The target is a calcium binding protein from Burkholderiaceae.

Target sequence: MAKPRIDAKREHRIEMEVVVDAYTEEERAMSWYCYLEEQLSFPFEAGIRQAMASSPLHPGEHVSVTGLAHEDLCRVGIFVWARWGQRDVVAPLAQIVPVNSDKPTRLAVADWHYWHDQGYAF

Starting minibinder sequence: MTEPERQAAALREELERMAADIQLFPELRQLAERLERKFAELEAVVNDPGRAEEFRAKKLALQEMLVVIIIMLPRDLAELERRRREEGQ

Predicted complex (target, then binder):
């Protein structure tokens, strides 16, 4: 399997702006949540880039992402609340692609996609 | 018990604690059915050191599915209770 290419500029920015001074998995998870909470402008419209077993959303679906979903016991990833038709669902941010959103939102989601796609742990 | 067996048992215990409440919500019930299939896959490789990476990947996928239930269930329960209170008036 081909790994995503290293993006040195993005890695440097994440190290200096997101996970700086985070030395444990819990600290890194909190740093990611804080960074995303600060950068993401909710609500934002989004498409779906891939199917995932934890989510009913598929490519071609459209949702309104309304906030981060906090998870107190398990640091397995970043999840969001999304309005899908008349239902609110939880979905991994890894499958969410902002549409017509502001630049900070697009950049922050891309940062998380990079981290997730590289397979980095919190 | 081996460490992989302990990890699998802990995840199953967490699902079991929510089982009665999950049945109240069809979409969570469907997710829980997918999760049970993933448990079967995980348990099939739990004690095979030659398949440790497969165990790790299946465990991660299972944890993601479980996290979704953990986050959604309290909100669904609160909404159900709100509706019952309104109907009782």
């Amino acid at each position: 399997m081909a790994k995503p290419r290293i993006d040195a500029k993005r890695e440097h920015r994440i190290e200096m702006e997101v996970v700086v001074d985070a030395y444990t998995e819990e600290e890194r998870a909190m740093s990611w949540y804080c960074y995303l909470e600060e950068q993401l402008s909710f609500p934002f419209e989004a498409g779906i880039r891939q199917a995932m077993a934890s989510s009913p959303l598929h490519p071609g679906e459209h949702v309104s992402v309304t906030g981060l979903a906090h998870e107190d016991l398990c640091r397995v990833g970043i999840f969001v609340w999304a309005r899908w038709g008349q239902r609110d669902v939880v979905a991994p941010l890894a499958q969410i692609v902002p549409v017509n959103s502001d630049k900070p939102t697009r950049l922050a989601v891309a940062d998380w996609h990079y981290w997730h796609d590289q397979g980095y742990a919190f | 018990m081996t460490e992989p067996e302990r990890q699998a048992a802990a995840l199953r215990e967490e699902l079991e604690r929510m089982a009665a409440d999950i049945q109240l919500f069809p979409e969570l019930r469907q997710l829980a059915e997918r999760l049970e299939r993933k448990f079967a896959e995980l348990e099939a490789v739990v004690n095979d050191p030659g398949r440790a990476e497969e165990f790790r990947a299946k465990k991660l996928a299972l944890q993601e599915m479980l996290v979704v239930i953990i986050i959604m269930l309290p909100r669904d329960l609160a909404e159900l209770e709100r509706r019952r209170r309104e109907e009782g008036q």

All structures and binding outcomes here are computed predictions, and none is an experimental measurement.

Problem: With the starting binder as the reference, what do F39→Y and R75→N do?

Solution: Predicted affinity stays about level, and the reference is kept. Binder position 39, on helix 2, makes no lasting contact either way. On helix 3, N75 still lies against target W81 but loses the salt bridge to target D88, which suggests that this charge pair is dispensable.

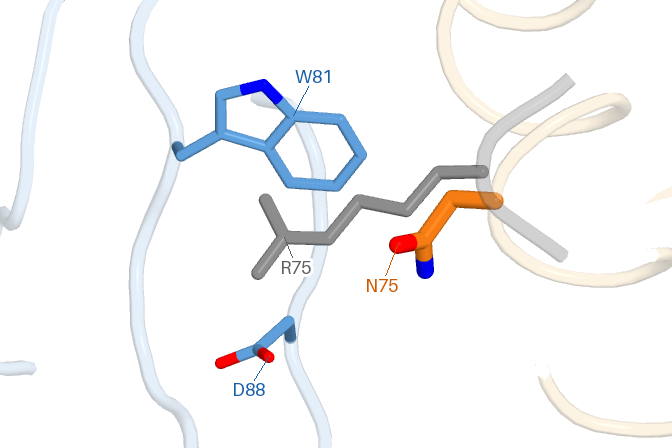
R75→N near target W81 and D88, with the old side chain gray, the new one orange and target residues blue. These views use one predicted model apiece and draw its polar contacts as dashes; a bond that most other predictions lack is treated as absent in the text.

Problem: How does a mutant with Q63→F and I71→V, both on helix 3, compare?

Solution: It is predicted to impair binding. F63 only grazes target V76, where glutamine rested. The shorter V71 keeps target W81 and V90 but trades target A69 and E71 for L73. Either mutation could be responsible.

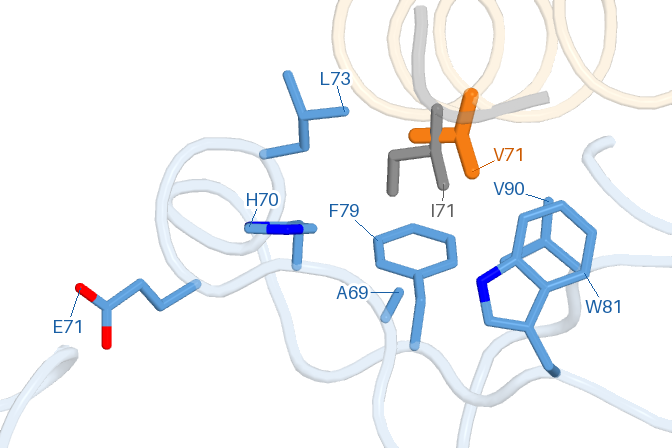
I71→V among target A69, E71, L73, W81 and V90.

Problem: What happens with K38→I on helix 2 and I70→E on helix 3?

Solution: Predicted affinity rises, and this mutant becomes the reference. Neither position had a stable contact before. Now I38 brushes target A53, while E70 and the binder's E14 both form salt bridges with target R75. Binder I71 adds target L73 and F79, although binder V68 and M72 slip from target S54 and V89, respectively. Both charge pairing and altered packing may contribute.

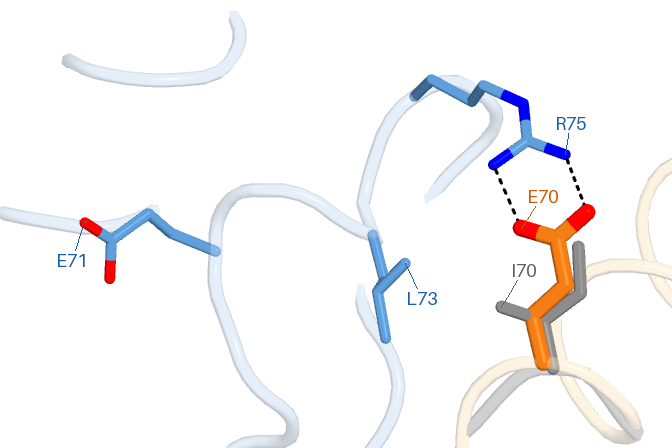
I70→E beside target E71, L73 and R75.

Problem: What follows from E64→F and V68→K on helix 3?

Solution: The calculation strongly disfavors them and cannot place the binder reliably. Both original residues touched target F79, and V68 also met target V90. Putting a charged lysine against these nonpolar side chains is a plausible cause, though F64 may share the blame.

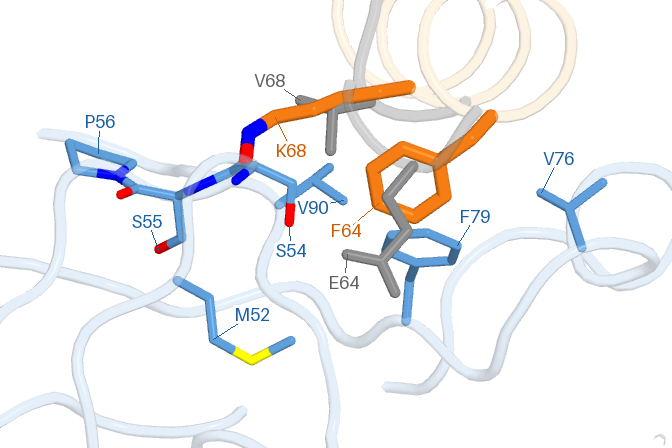
E64→F and V68→K near target V76, F79 and V90.

Problem: How do R56→M and M65→R, also on helix 3, fare?

Solution: Predicted affinity falls sharply. Binder position 56 stays out of contact. M65 lay against target A53 and S54, whereas arginine merely skims A53, and the salt bridges to target R75 disappear. This target loop probably suits a nonpolar neighbor better than a charged one.

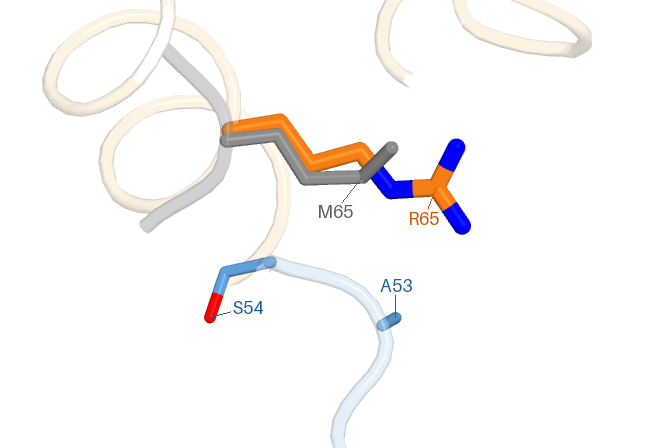
M65→R beside target A53 and S54.

Problem: What about M65→A, with V45→I on helix 2?

Solution: The pair is expected to hurt binding. Neither residue at binder position 45 engages the target. A65 retains target S54 but loses A53, suggesting that methionine's length helps it cover the loop.

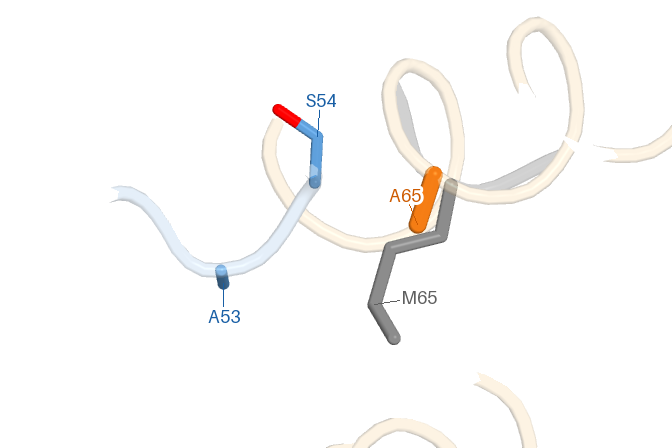
M65→A beside target A53 and S54.

Problem: What is the effect of E14→D on helix 1 and E27→G on helix 2?

Solution: Predicted binding hardly changes, so the reference stands. Binder position 27 loses its salt bridge to target R87, and positions 14 and 70 lose theirs to target R75. These pairs appear to add little, perhaps because water competes for the charges.

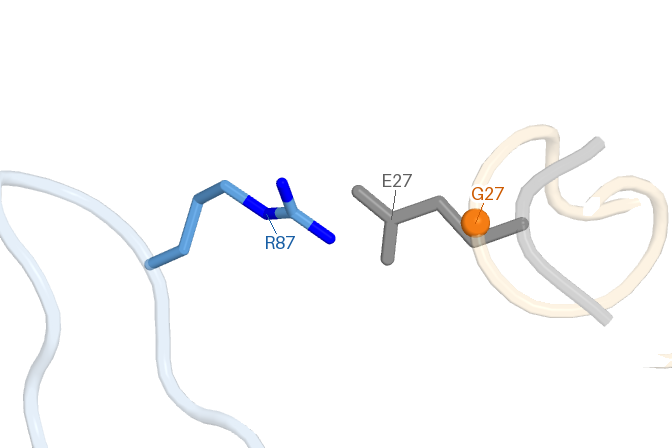
E27→G near target R87.

Problem: Where does a mutant carrying E27→S and E64→L rank?

Solution: It is predicted to impair binding severely, and no dependable bound arrangement emerges. The glutamates had contacted target R87 and F79, respectively. Since glycine was tolerated at binder position 27, suspicion falls on L64: being nonpolar may not be enough there.

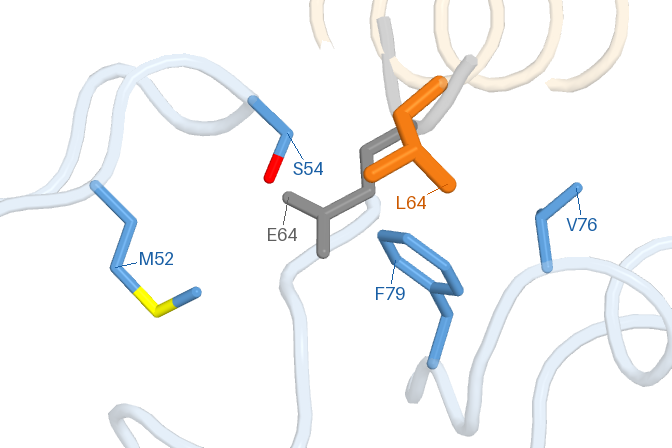
E64→L near target M52, S54, V76 and F79.

Problem: What do E27→W and A61→F do together?

Solution: They are strongly disfavored by the calculation, leaving the binder's position uncertain. Binder A61, on helix 3, was just within reach of target A53, and E27 paired with target R87. A bulky ring might crowd either site, but there are no reliable new contacts to confirm this.

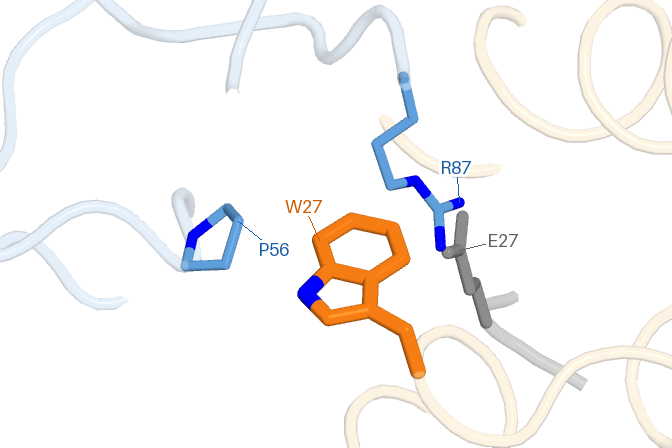
E27→W near target P56 and R87.

Problem: How does the binder respond to L35→F on helix 2 and I71→A?

Solution: The mutations are predicted to improve binding, and both enter the reference. Binder position 35 has no persistent contact before or after. I71 touched target A69, L73, F79, W81 and V90, and alanine here keeps only V90. Meanwhile binder R34, V67 and V68 gain target A53, L73 and S54, respectively. The smaller side chain may let the helices settle more snugly, though F35 could also act indirectly.

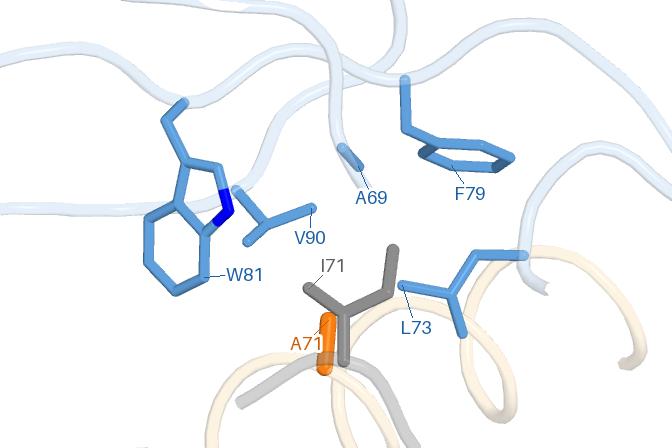
I71→A among target A69, L73, F79, W81 and V90.

Problem: What comes of combining Q63→I, V68→G and M72→G?

Solution: Predicted affinity drops steeply, with no trustworthy model of the complex. In the reference, Q63 meets target V76, V68 meets target S54 and F79, and M72 covers target W81, V89 and V90. Glycines remove nonpolar surface and tend to destabilize a helix, either of which could explain the loss.

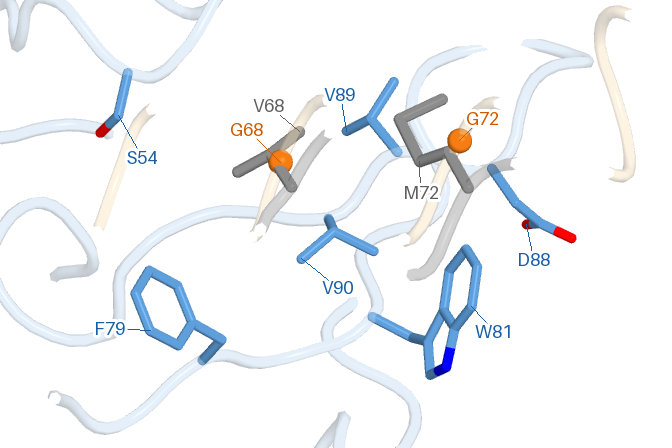
M72→G and V68→G opposite target S54, F79, W81, V89 and V90.

Problem: How do E64→Y, E70→R and R75→L change the picture?

Solution: They are expected to help binding, and this mutant is the new reference. Where E64 touched only target F79, tyrosine spreads across target M52, V76, G77, F79 and P92. R70 gives up the salt bridge to target R75 and only brushes target D72 and L73. L75 stays on target W81 without the bridge to D88. The broad ring contact is the likeliest source of the gain, although it is not tested alone.

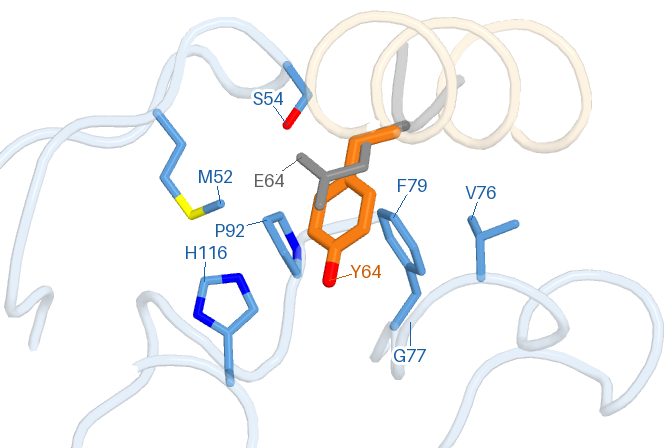
E64→Y among target M52, V76, G77, F79 and P92.

Problem: What results from Y64→E with A71→S?

Solution: A large fall in predicted affinity follows. Glutamate retains only target F79. Binder A71, which in this reference touches target L73, W81 and V90, loses L73 on becoming serine. Both the missing ring and a hydroxyl in nonpolar surroundings may be costly.

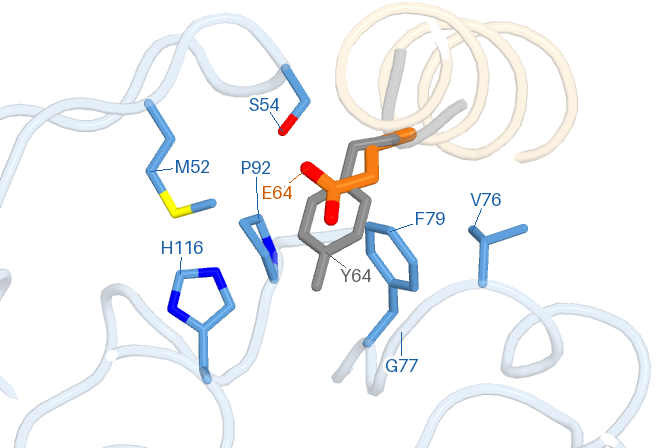
Y64→E among target M52, V76, G77, F79 and P92.

Problem: How does the pairing of Y64→H and R70→Y fare?

Solution: The calculation disfavors it. H64 keeps target V76 and F79 and hydrogen bonds to the V76 backbone, but misses target M52, G77 and P92. Y70 settles against target L73, while binder M72 leaves target W81. The new contacts apparently do not repay the lost coverage.

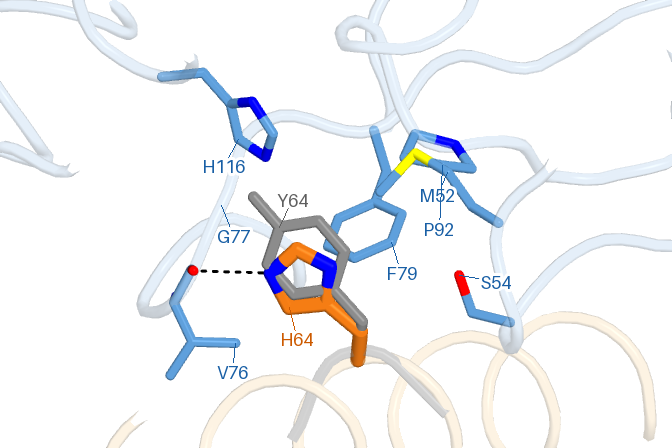
Y64→H near target M52, V76, F79 and P92.

Problem: What if A71→S comes with M72→L?

Solution: This is expected to hurt binding badly. S71 again loses target L73, and the branched L72 holds target W81 and V90 but not V89. Serine's presence in two heavily disfavored mutants suggests that polarity is unwelcome there, though neither isolates it.

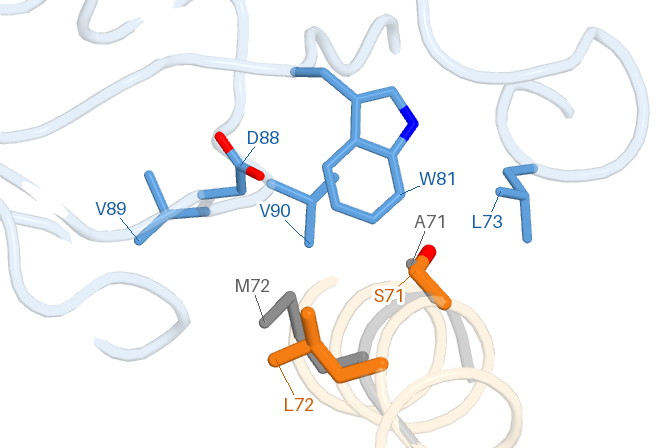
M72→L and A71→S opposite target L73, W81, V89 and V90.

Problem: What do Y64→Q, V67→I and A71→Y produce?

Solution: Predicted affinity ends far below the reference's. Q64 hydrogen bonds to the backbone of target V76 but, like histidine, misses target M52, G77 and P92. I67 adds target V76. Y71 keeps alanine's partners, yet binder V68 loses target V90, and M72 loses target W81 and V90. The large ring may be prying its neighbors away.

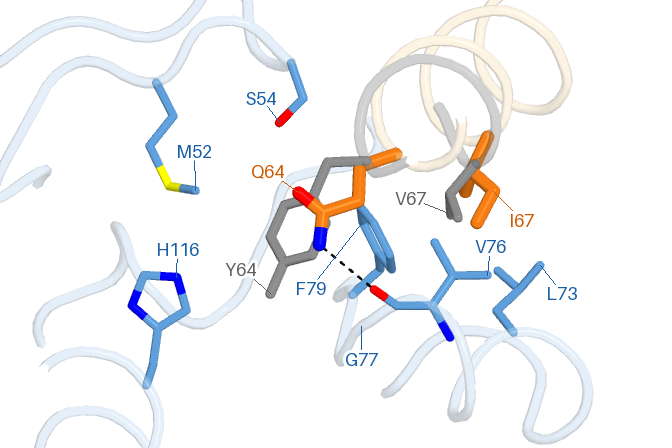
Y64→Q and V67→I near target M52, L73, V76 and F79.

Problem: How does a mutant with I38→V and L75→Q compare?

Solution: Predicted binding is essentially unchanged, and neither mutation is kept. V38 loses a faint contact with target A53. Q75 stays against target W81 and hydrogen bonds to the backbone of target D88, consistent with a position that accepts varied chemistry.

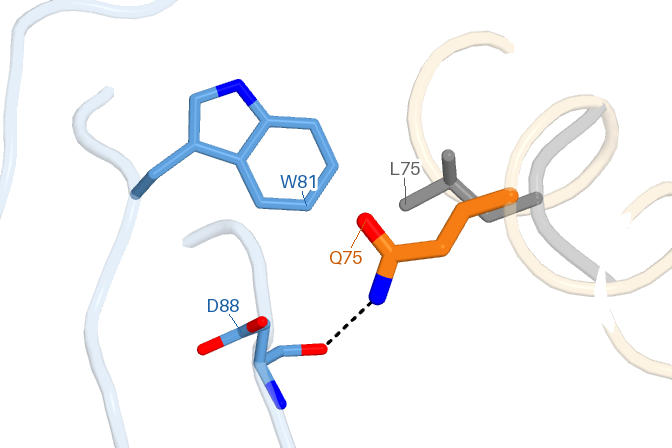
L75→Q beside target W81 and D88.

Problem: What is the effect of Y64→T, M65→W and M72→V?

Solution: Together they are predicted to impair binding greatly. T64 reaches only target S54 and F79, W65 only target S54, and V72 only target V89. Coverage shrinks at every mutated site, and threonine and valine also suit helices poorly, so the cause may be shared.

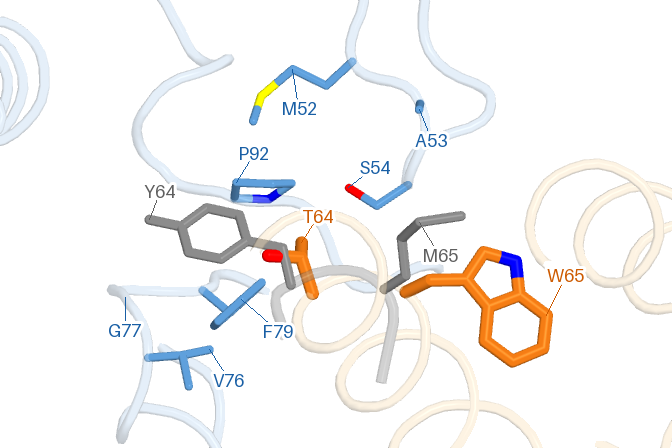
Y64→T and M65→W near target M52, A53, S54 and F79.

The best design overall is the mutant that introduces E64→Y, E70→R and R75→L, carrying forward L35→F, K38→I and I71→A. Its predicted binding is far better than the starting binder's.

Final sequence: MTEPERQAAALREELERMAADIQLFPELRQLAERFERIFAELEAVVNDPGRAEEFRAKKLALQYMLVVIRAMLPLDLAELERRRREEGQ

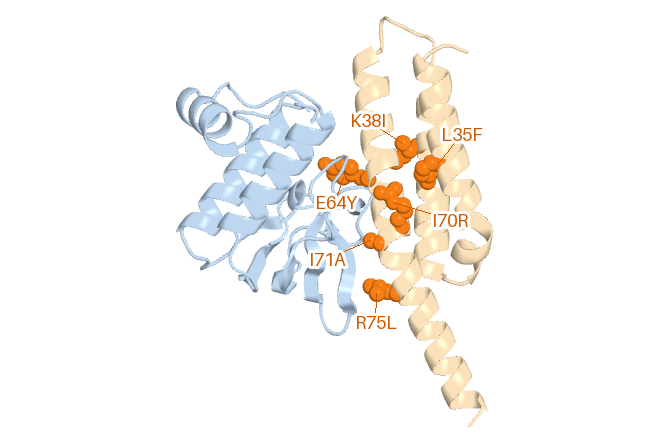
The final complex, with the target pale blue, the binder pale orange and side chains that differ from the start as orange spheres.

The predictions favor a largely nonpolar face on binder helix 3. They prefer tyrosine at position 64, spanning target M52, V76, G77, F79 and P92, and long, flexible methionines at 65, against target A53 and S54, and at 72, across target W81, V89 and V90. Between these lie compact side chains: V67 on target L73 and F79, V68 on target S54 and V90, and A71 on target L73, W81 and V90. Binder Q63 adds contact with target V76, while L31 and R34 on helix 2 meet the target loop at S54 and A53.

The salt bridges appear expendable, and binder position 75 is tolerant. The calculation disfavors mutants that replace Y64 with something smaller, replace either methionine, put charge or glycine at 68, or put serine or tyrosine at 71. Because every mutant changes more than one residue, each of these preferences is an inference.